How does a binder grip a surface where oily and charged groups lie side by side? The site considered here, on a DUF4871 domain-containing protein from Bacillales, is made mostly of loops and strands. It mixes methionines, prolines and a tyrosine with lysines, an aspartate and exposed backbone, so covering its nonpolar parts means living with polar neighbors.

The target sequence is MKKIILCLFLIGMLVGCSEKTETVKKEDWEVSPTFNIPVTFGDGTKGEYVLVGEEGRIGFLVGSGKEGEAEAQPIIAGKGNKYMWHFWGEKEEFEGNLKVVGINEKGEEYKVLIKDMGMSNNDKVWEYPNVGISPNNGADTHVPSGMEFPTEGLWKLNVYIGDKLFGEIIVNVEES

The starting binder, a 112-residue nanobody, is EVQLVESGGGLVQAGGSLRLSCVASGIIRDLDYLAWYRQPPGNERDWVATIWGSDTFYADSVKGRFTVSRDNAKNTLYLQMNSLEPEDTATYYCWDYWRNIWGQGTLVTVSS

Folding the sequences together gives this model.
Amino acid sequence: MKKIILCLFLIGMLVGCSEKTETVKKEDWEVSPTFNIPVTFGDGTKGEYVLVGEEGRIGFLVGSGKEGEAEAQPIIAGKGNKYMWHFWGEKEEFEGNLKVVGINEKGEEYKVLIKDMGMSNNDKVWEYPNVGISPNNGADTHVPSGMEFPTEGLWKLNVYIGDKLFGEIIVNVEES
Amino acid sequence: EVQLVESGGGLVQAGGSLRLSCVASGIIRDLDYLAWYRQPPGNERDWVATIWGSDTFYADSVKGRFTVSRDNAKNTLYLQMNSLEPEDTATYYCWDYWRNIWGQGTLVTVSS
């Protein structure tokens, strides 16, 4: 709309209008750290998962801790993979849907969650219908998920539970 | 349109075994993410086990005693419960995560 564009161009007056774009130009992104959590596998053996995120709050599995996967594995553009979310918090924070918004370095928003991972229909979706309460691996709840990132580079994941921002994770996605 | 029906509950002595079934009815193409929960009398519903594709996950209280499995040809989720304890007494529910559908439950009573 011409009026909207003109409003943005009234910048002297628009110091507030155009300054608050959702682009990535406002801050430098740093890749989120990895951290380990102790796990007991289904066969009773013990190990550690490697998660990326914020220790004590949010993370998803990037290394299974088994032979050959004791380190974080690369996230590859254009390839879907299984990533298990782990959340720490109060039970009330886990009510509702899990929404993950992927934001590339250009500030463009993408669906990154894969619907029905393991099925022939791998459509991307904004959200899964429930987080639920399933304490696991020392986390207050967990959610298995499939994710796929369309391009390489830095990606910010804004993670919402019940429409409230729970946390954000920045990852580097490698080219395929 | 999808409905989940649990069966196989009953009275069993401590140390015994029981196999629960959850049969999905309706048009089923993608039962990929399924779970067992249980509700002990007077308590909240607790997570027991999950099957997601070929992966399985278990609550600490049941690891080594319970096994979740799926027979896709029969659209059926199973829970094999061994070495049952009185604390396993509960109504057991199956849950389809993606569709957010619960079954009606099947009662398991473990006597000492």

Residues are numbered sequentially along each chain, not by an antibody scheme. None of these binders has been made or tested, and all structures and outcomes are computed. Each design makes one edit to the running best, initially the starting nanobody, and is compared with it.

What does Asp55→Ala do in the binder's CDR2 loop? It is predicted to weaken binding. Asp55 forms a salt bridge with the target's Lys82, whereas alanine makes no lasting contact. The binder's Lys63 also loses a hydrogen bond to the backbone of target Thr40, and its Tyr97 stops packing against target Asn130, so the cost may extend beyond the ion pair. Asp55 stays.

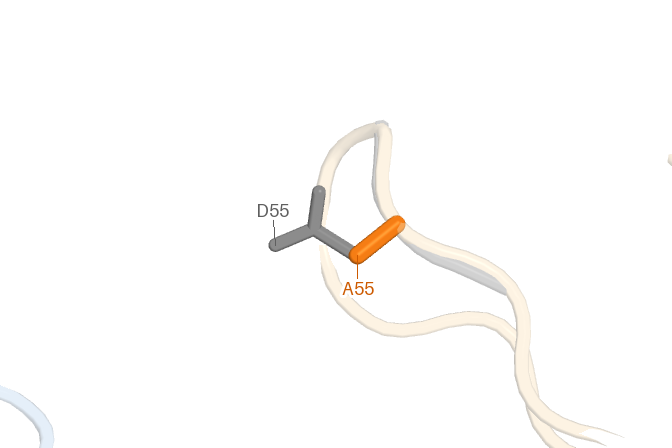
Asp55→Ala, with the old binder laid onto the new pose and no target residue near enough to draw; close-ups show the old side chain in gray, the new one in orange and target residues in blue. Here and below, any dashes link polar atoms that lie close in one sampled model; the text counts only contacts that most of the models share.

How does Tyr97→Gln fare in CDR3? Predicted affinity is higher. The tyrosine lies against the target's Tyr128, Pro129 and Asn130 and hydrogen-bonds to the Asn130 backbone. Glutamine gives up that packing but bonds to the backbones of both Asn130 and Val131, while its own backbone also bonds to Asn130. A flexible amide, able to donate and accept hydrogen bonds, seems well suited to this loop. Elsewhere, binder Leu31 now meets target Asp116, binder Trp95 meets Gly132, and binder Tyr37 bonds to the Ile133 backbone. This design becomes the running best.

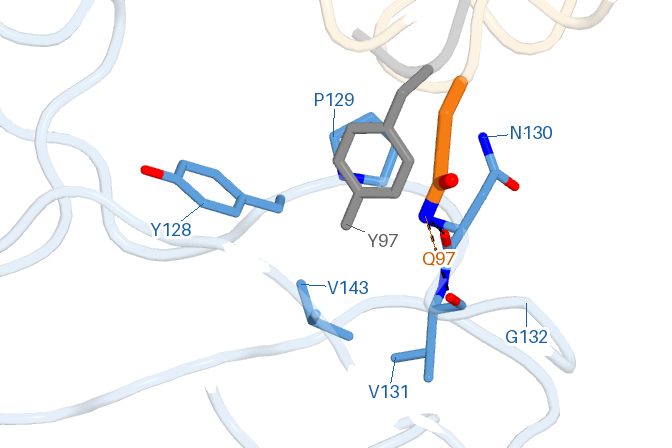
Tyr97→Gln beside the target's Tyr128, Pro129, Asn130 and Val131.

What follows from Asp55→Lys in CDR2? The design ranks far lower and is set aside. Aspartate both rests against the target's Lys82 and pairs with its charge, but the new lysine only grazes it. Replacing an attraction with two neighboring positive charges is the likely reason for so large a loss.

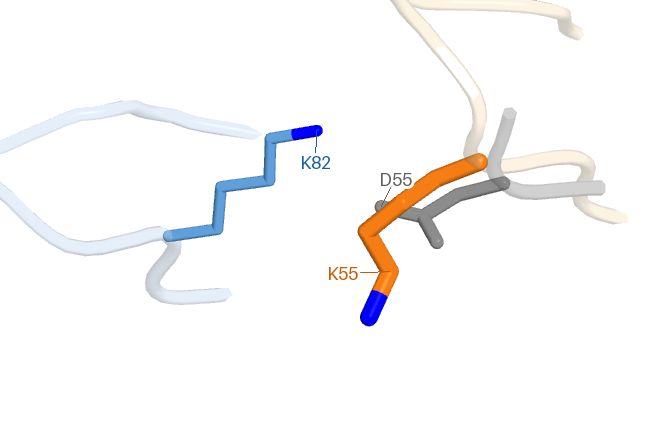
Asp55→Lys with the target's Lys82.

Where does Tyr58→Phe, also in CDR2, leave the binder? It is superior by the score and becomes the running best. The edit removes only a hydroxyl, and either ring merely brushes the target's Asn136. Elsewhere, binder Leu31 loses its contact with target Asp116, and binder Asp32 now sits near that like charge. These contacts do not explain the gain.

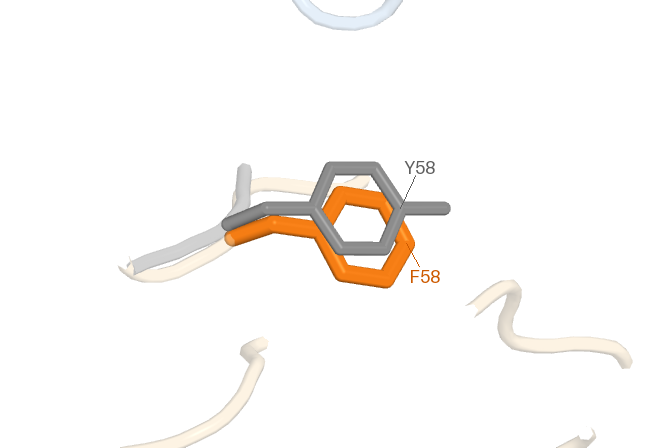
Tyr58→Phe, with no target residue close enough to be drawn.

What is the effect of Trp52→Ser in CDR2? It is predicted to impair binding severely, so Trp52 stays. The broad indole covers the target's Lys82, Met117, Pro144 and Ser145, while serine makes only glancing contact with Met117 and Pro144. So short a side chain probably leaves this largely nonpolar patch uncovered.

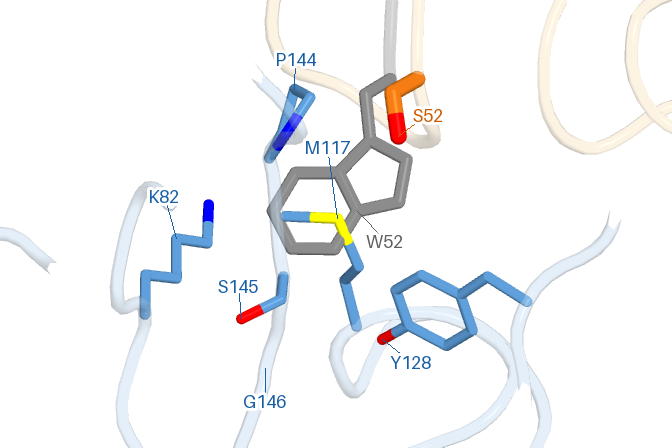
Trp52→Ser amid target residues including Lys82, Met117, Pro144 and Ser145.

How does the binder respond to Asp32→Trp in CDR1? The edit is predicted to strengthen binding. Asp32 holds a negative charge close to the target's Asp116, whereas tryptophan lies against Lys115, Asp116 and Met119. It plausibly both relieves a repulsion and gives the lysine's hydrocarbon stem and the methionine a surface to rest on. The running best now carries Gln97, Phe58 and Trp32.

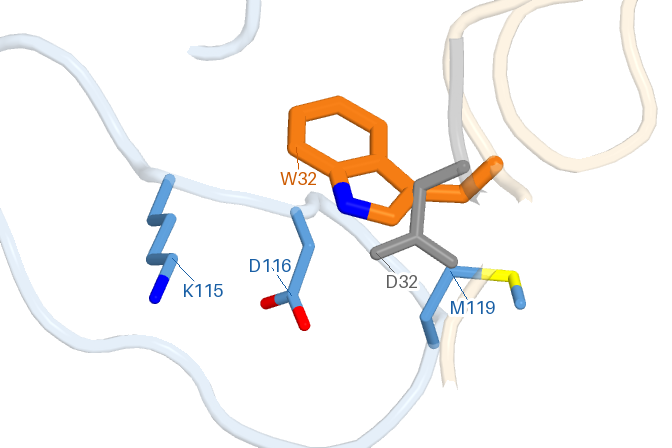
Asp32→Trp with the target's Lys115, Asp116 and Met119.

What comes of Phe58→Ala in CDR2? Predicted affinity is about the same, and Phe58 is retained. Alanine, like the ring it replaces, has only a marginal contact with the target's Asn136. Binder Trp95 loses its packing on target Gly132 at no evident cost. The earlier gain at position 58 therefore seems not to depend on having a ring there.

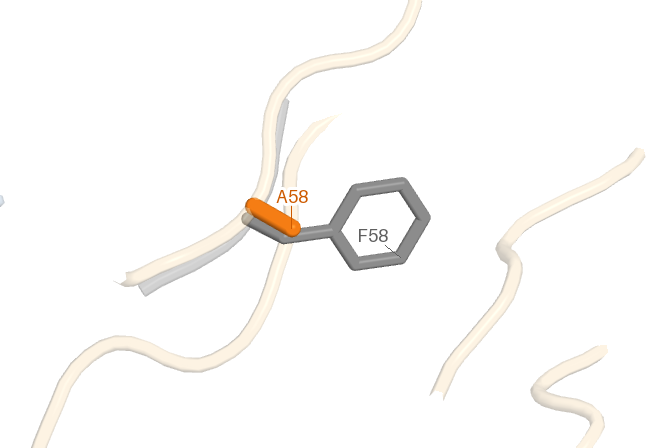
Phe58→Ala, with no target residue within drawing range.

How does Trp32→Phe compare in CDR1? The two designs rank about level, so Trp32 stays. Phenylalanine still packs against the target's Lys115 and Asp116 but no longer reaches Met119. An uncharged aromatic ring appears to be enough here, with the methionine contact adding little.

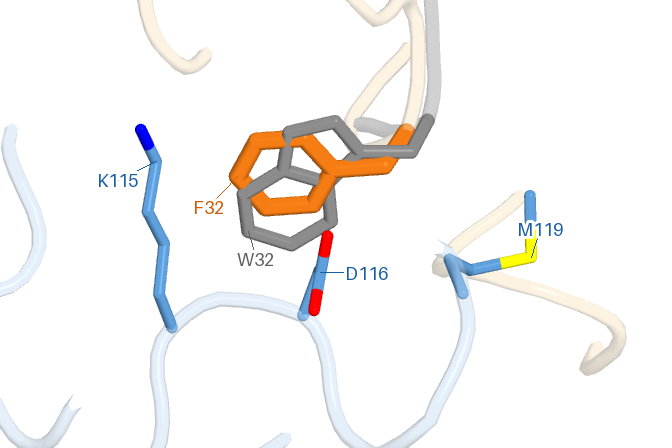
Trp32→Phe next to the target's Lys115, Asp116 and Met119.

What happens with Trp98→Asp in CDR3? Predicted affinity is lower, and the edit is dropped. Trp98 rests on the target's Lys115, Tyr128 and Pro129. Aspartate loses all of this and brings a negative charge near target Asp116. The binder's Trp32 also trades its contact with Lys115 for Met117 and Gly118. Lost packing and charge repulsion are both plausible causes, and this design cannot separate them.

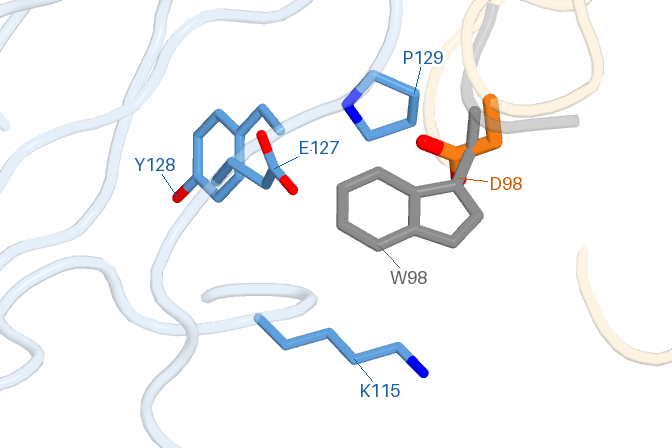
Trp98→Asp with the target's Lys115, Glu127, Tyr128 and Pro129.

What does Trp52→Tyr bring to CDR2? It leaves predicted binding essentially unchanged, and the running best keeps Trp52. Tyrosine holds on to the target's Pro144 and Ser145 but gives up Lys82 and Met117. In exchange it packs against Tyr128 and hydrogen-bonds to that residue and to the Gly146 backbone. A smaller ring with a hydroxyl can apparently make up in polar contacts what it concedes in area.

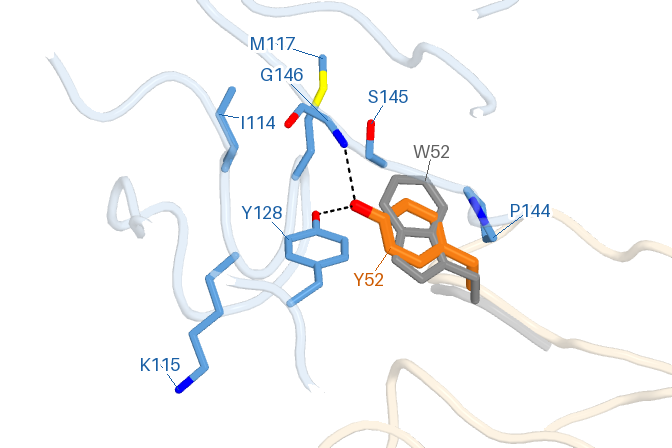
Trp52→Tyr among target residues including Met117, Tyr128, Pro144, Ser145 and Gly146.

And Asp30→Thr, in CDR1? The design is neither superior nor inferior by the score, so Asp30 remains. The aspartate just skims the target's Ser120, while threonine packs against Met119. As at position 32, contact with this methionine seems to count for little.

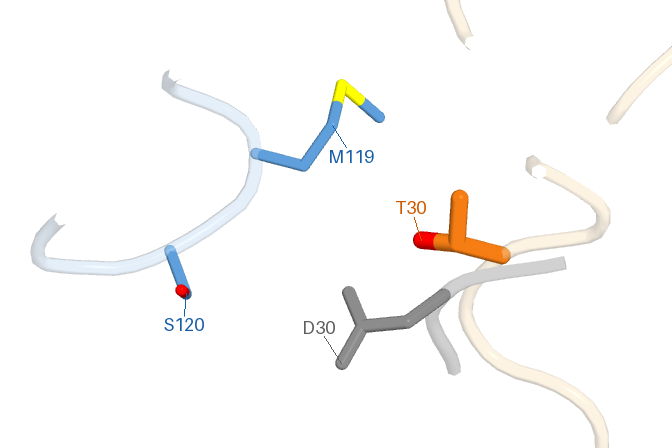
Asp30→Thr near the target's Met119 and Ser120.

What does Gln97→Tyr do in the present CDR3? It is predicted to impair binding, so Gln97 stays. The ring again packs on the target's Tyr128, Pro129 and Asn130 and keeps the hydrogen bonds with Asn130, but the bond to the Val131 backbone disappears. Binder Trp47 loses target Pro135, Trp95 loses Gly132, and Trp32 swaps Lys115 for Met117. This agrees with the earlier comparison and suggests that the Val131 bond, along with the fit of the surrounding residues, outweighs ring packing.

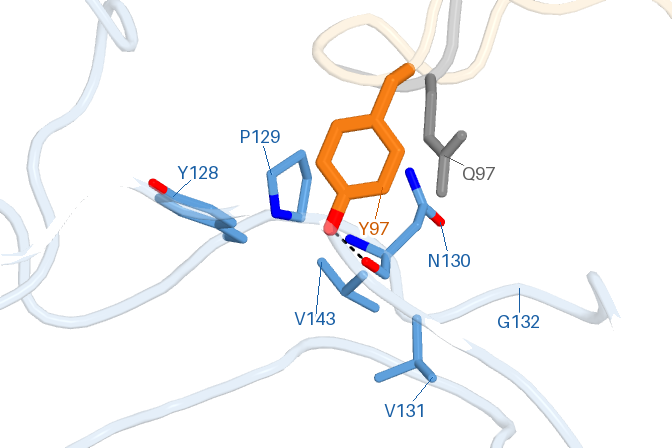
Gln97→Tyr against the target loop from Tyr128 to Gly132, with Val143 also drawn.

Where does Trp32→Glu place the design? This CDR1 edit ranks lower and is not kept. Of the tryptophan's three target partners, Lys115, Asp116 and Met119, glutamate touches only Asp116, whose charge it shares. Both acids tried here thus trail tryptophan while phenylalanine matches it, which points to a preference for a neutral ring over a carboxylate.

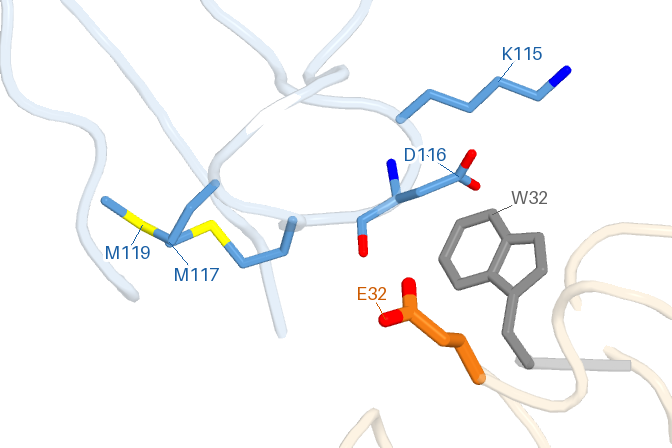
Trp32→Glu with the target's Lys115, Asp116, Met117 and Met119.

What is the result of Asp55→Gln in CDR2? Predicted affinity hardly moves, and Asp55 is retained. Glutamine forms no salt bridge and has only slight contact with the target's Lys82, so the ion pair appears dispensable in this design. A neutral polar group may suffice where a positive one is penalized. The contacts do not fully explain why alanine does worse, though that edit was made in the starting nanobody.

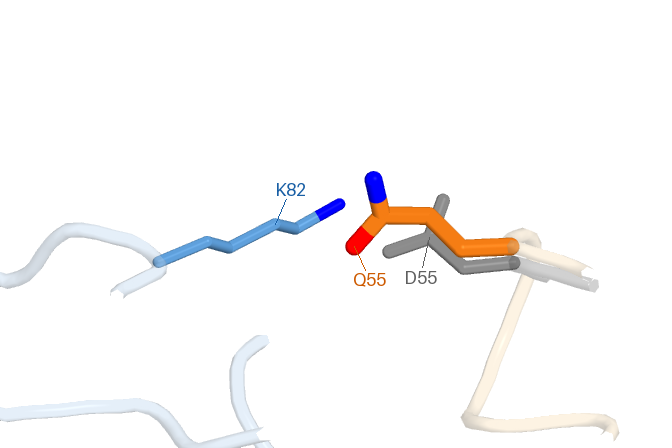
Asp55→Gln beside the target's Lys82.

How does Gln97→Trp turn out in CDR3? It is inferior by the score, and Gln97 stays. Much like tyrosine, tryptophan lies on the target's Tyr128, Pro129 and Asn130 and bonds to the Asn130 backbone, but misses the bond to Val131. Binder Trp32 and Trp95 again lose target Lys115 and Gly132, respectively. The shared pattern suggests that a bulky ring here unsettles other contacts without replacing what the amide does.

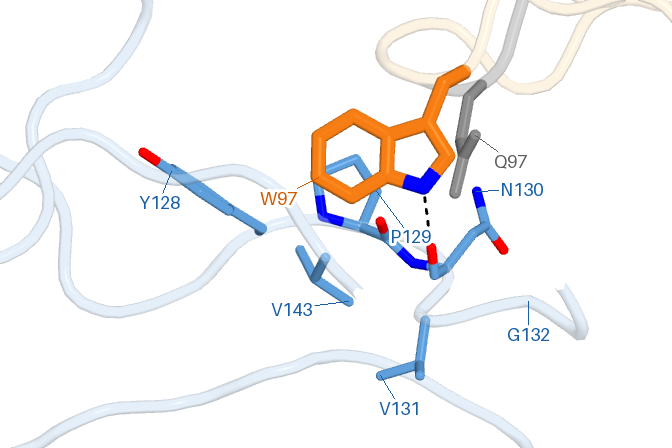
Gln97→Trp with target residues including Tyr128, Pro129, Asn130 and Val131.

What does Trp52→Asp mean for CDR2? It is predicted to weaken binding greatly and is discarded. Aspartate gains a salt bridge with the target's Lys82, bonds to it through its own backbone and still touches Pro144, but it loses Met117 and Ser145. Binder Trp95 also loses target Gly132, and Gln97 loses its bond to Val131. With serine faring as poorly and tyrosine holding level, the position seems to need a large ring, for which an ion pair is no substitute.

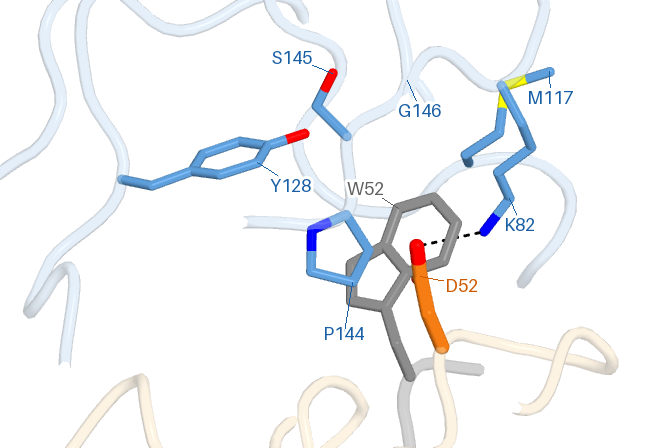
Trp52→Asp amid target residues including Lys82, Met117, Pro144 and Ser145.

What is the outcome of Tyr33→Pro in CDR1? The design ranks lower, so Tyr33 stays. Tyrosine packs on the target's Pro144, whereas proline finds no steady partner. The neighboring Trp32 loses target Asp116 and Met119, and Trp95 loses Gly132, although binder Leu31 gains Asp116. Besides removing an aromatic ring, proline restricts the backbone and may reshape the loop.

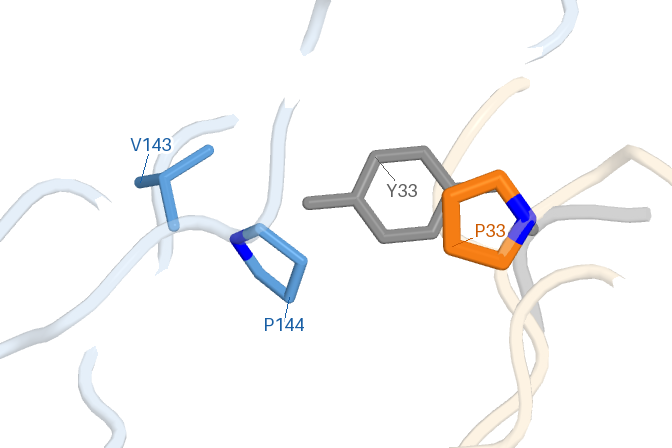
Tyr33→Pro near the target's Val143 and Pro144.

The best design overall carries Asp32→Trp + Tyr58→Phe + Tyr97→Gln. It ranks far higher than the starting nanobody, and its interface is predicted with confidence.

Its sequence is EVQLVESGGGLVQAGGSLRLSCVASGIIRDLWYLAWYRQPPGNERDWVATIWGSDTFFADSVKGRFTVSRDNAKNTLYLQMNSLEPEDTATYYCWDQWRNIWGQGTLVTVSS

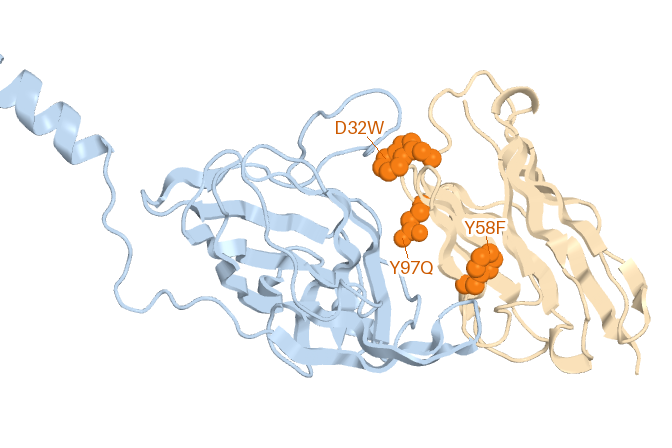
The final complex, with the target in pale blue, the binder in pale orange and the side chains that differ from the start as orange spheres.

What, then, does this target want from a binder? The predictions favor aromatic cover over its nonpolar patches. Binder position 52 needs tryptophan or tyrosine over the target's Pro144 and Ser145, with Tyr33 alongside. Position 32 suits tryptophan or phenylalanine against the target's Lys115 and Asp116, and Trp98 is worth keeping over Lys115, Tyr128 and Pro129. Polar side chains are favored at two other places: glutamine at 97, bonding to the backbone of target Asn130 and Val131, and aspartate or glutamine at 55, near Lys82.

Binder positions 30 and 58 look more tolerant, although phenylalanine outranks tyrosine at 58. The binder's Tyr37, Trp47, Phe57, Trp95 and Asn100 also contact the target in the model, and its Glu44 forms a salt bridge with target Lys91, but none of these is edited, so their importance is unknown.

The predictions argue against acids at binder positions 32 and 98, near the target's Asp116, and against alanine or especially lysine at 55. They also disfavor small side chains at 52, bulky rings at 97 and proline at 33.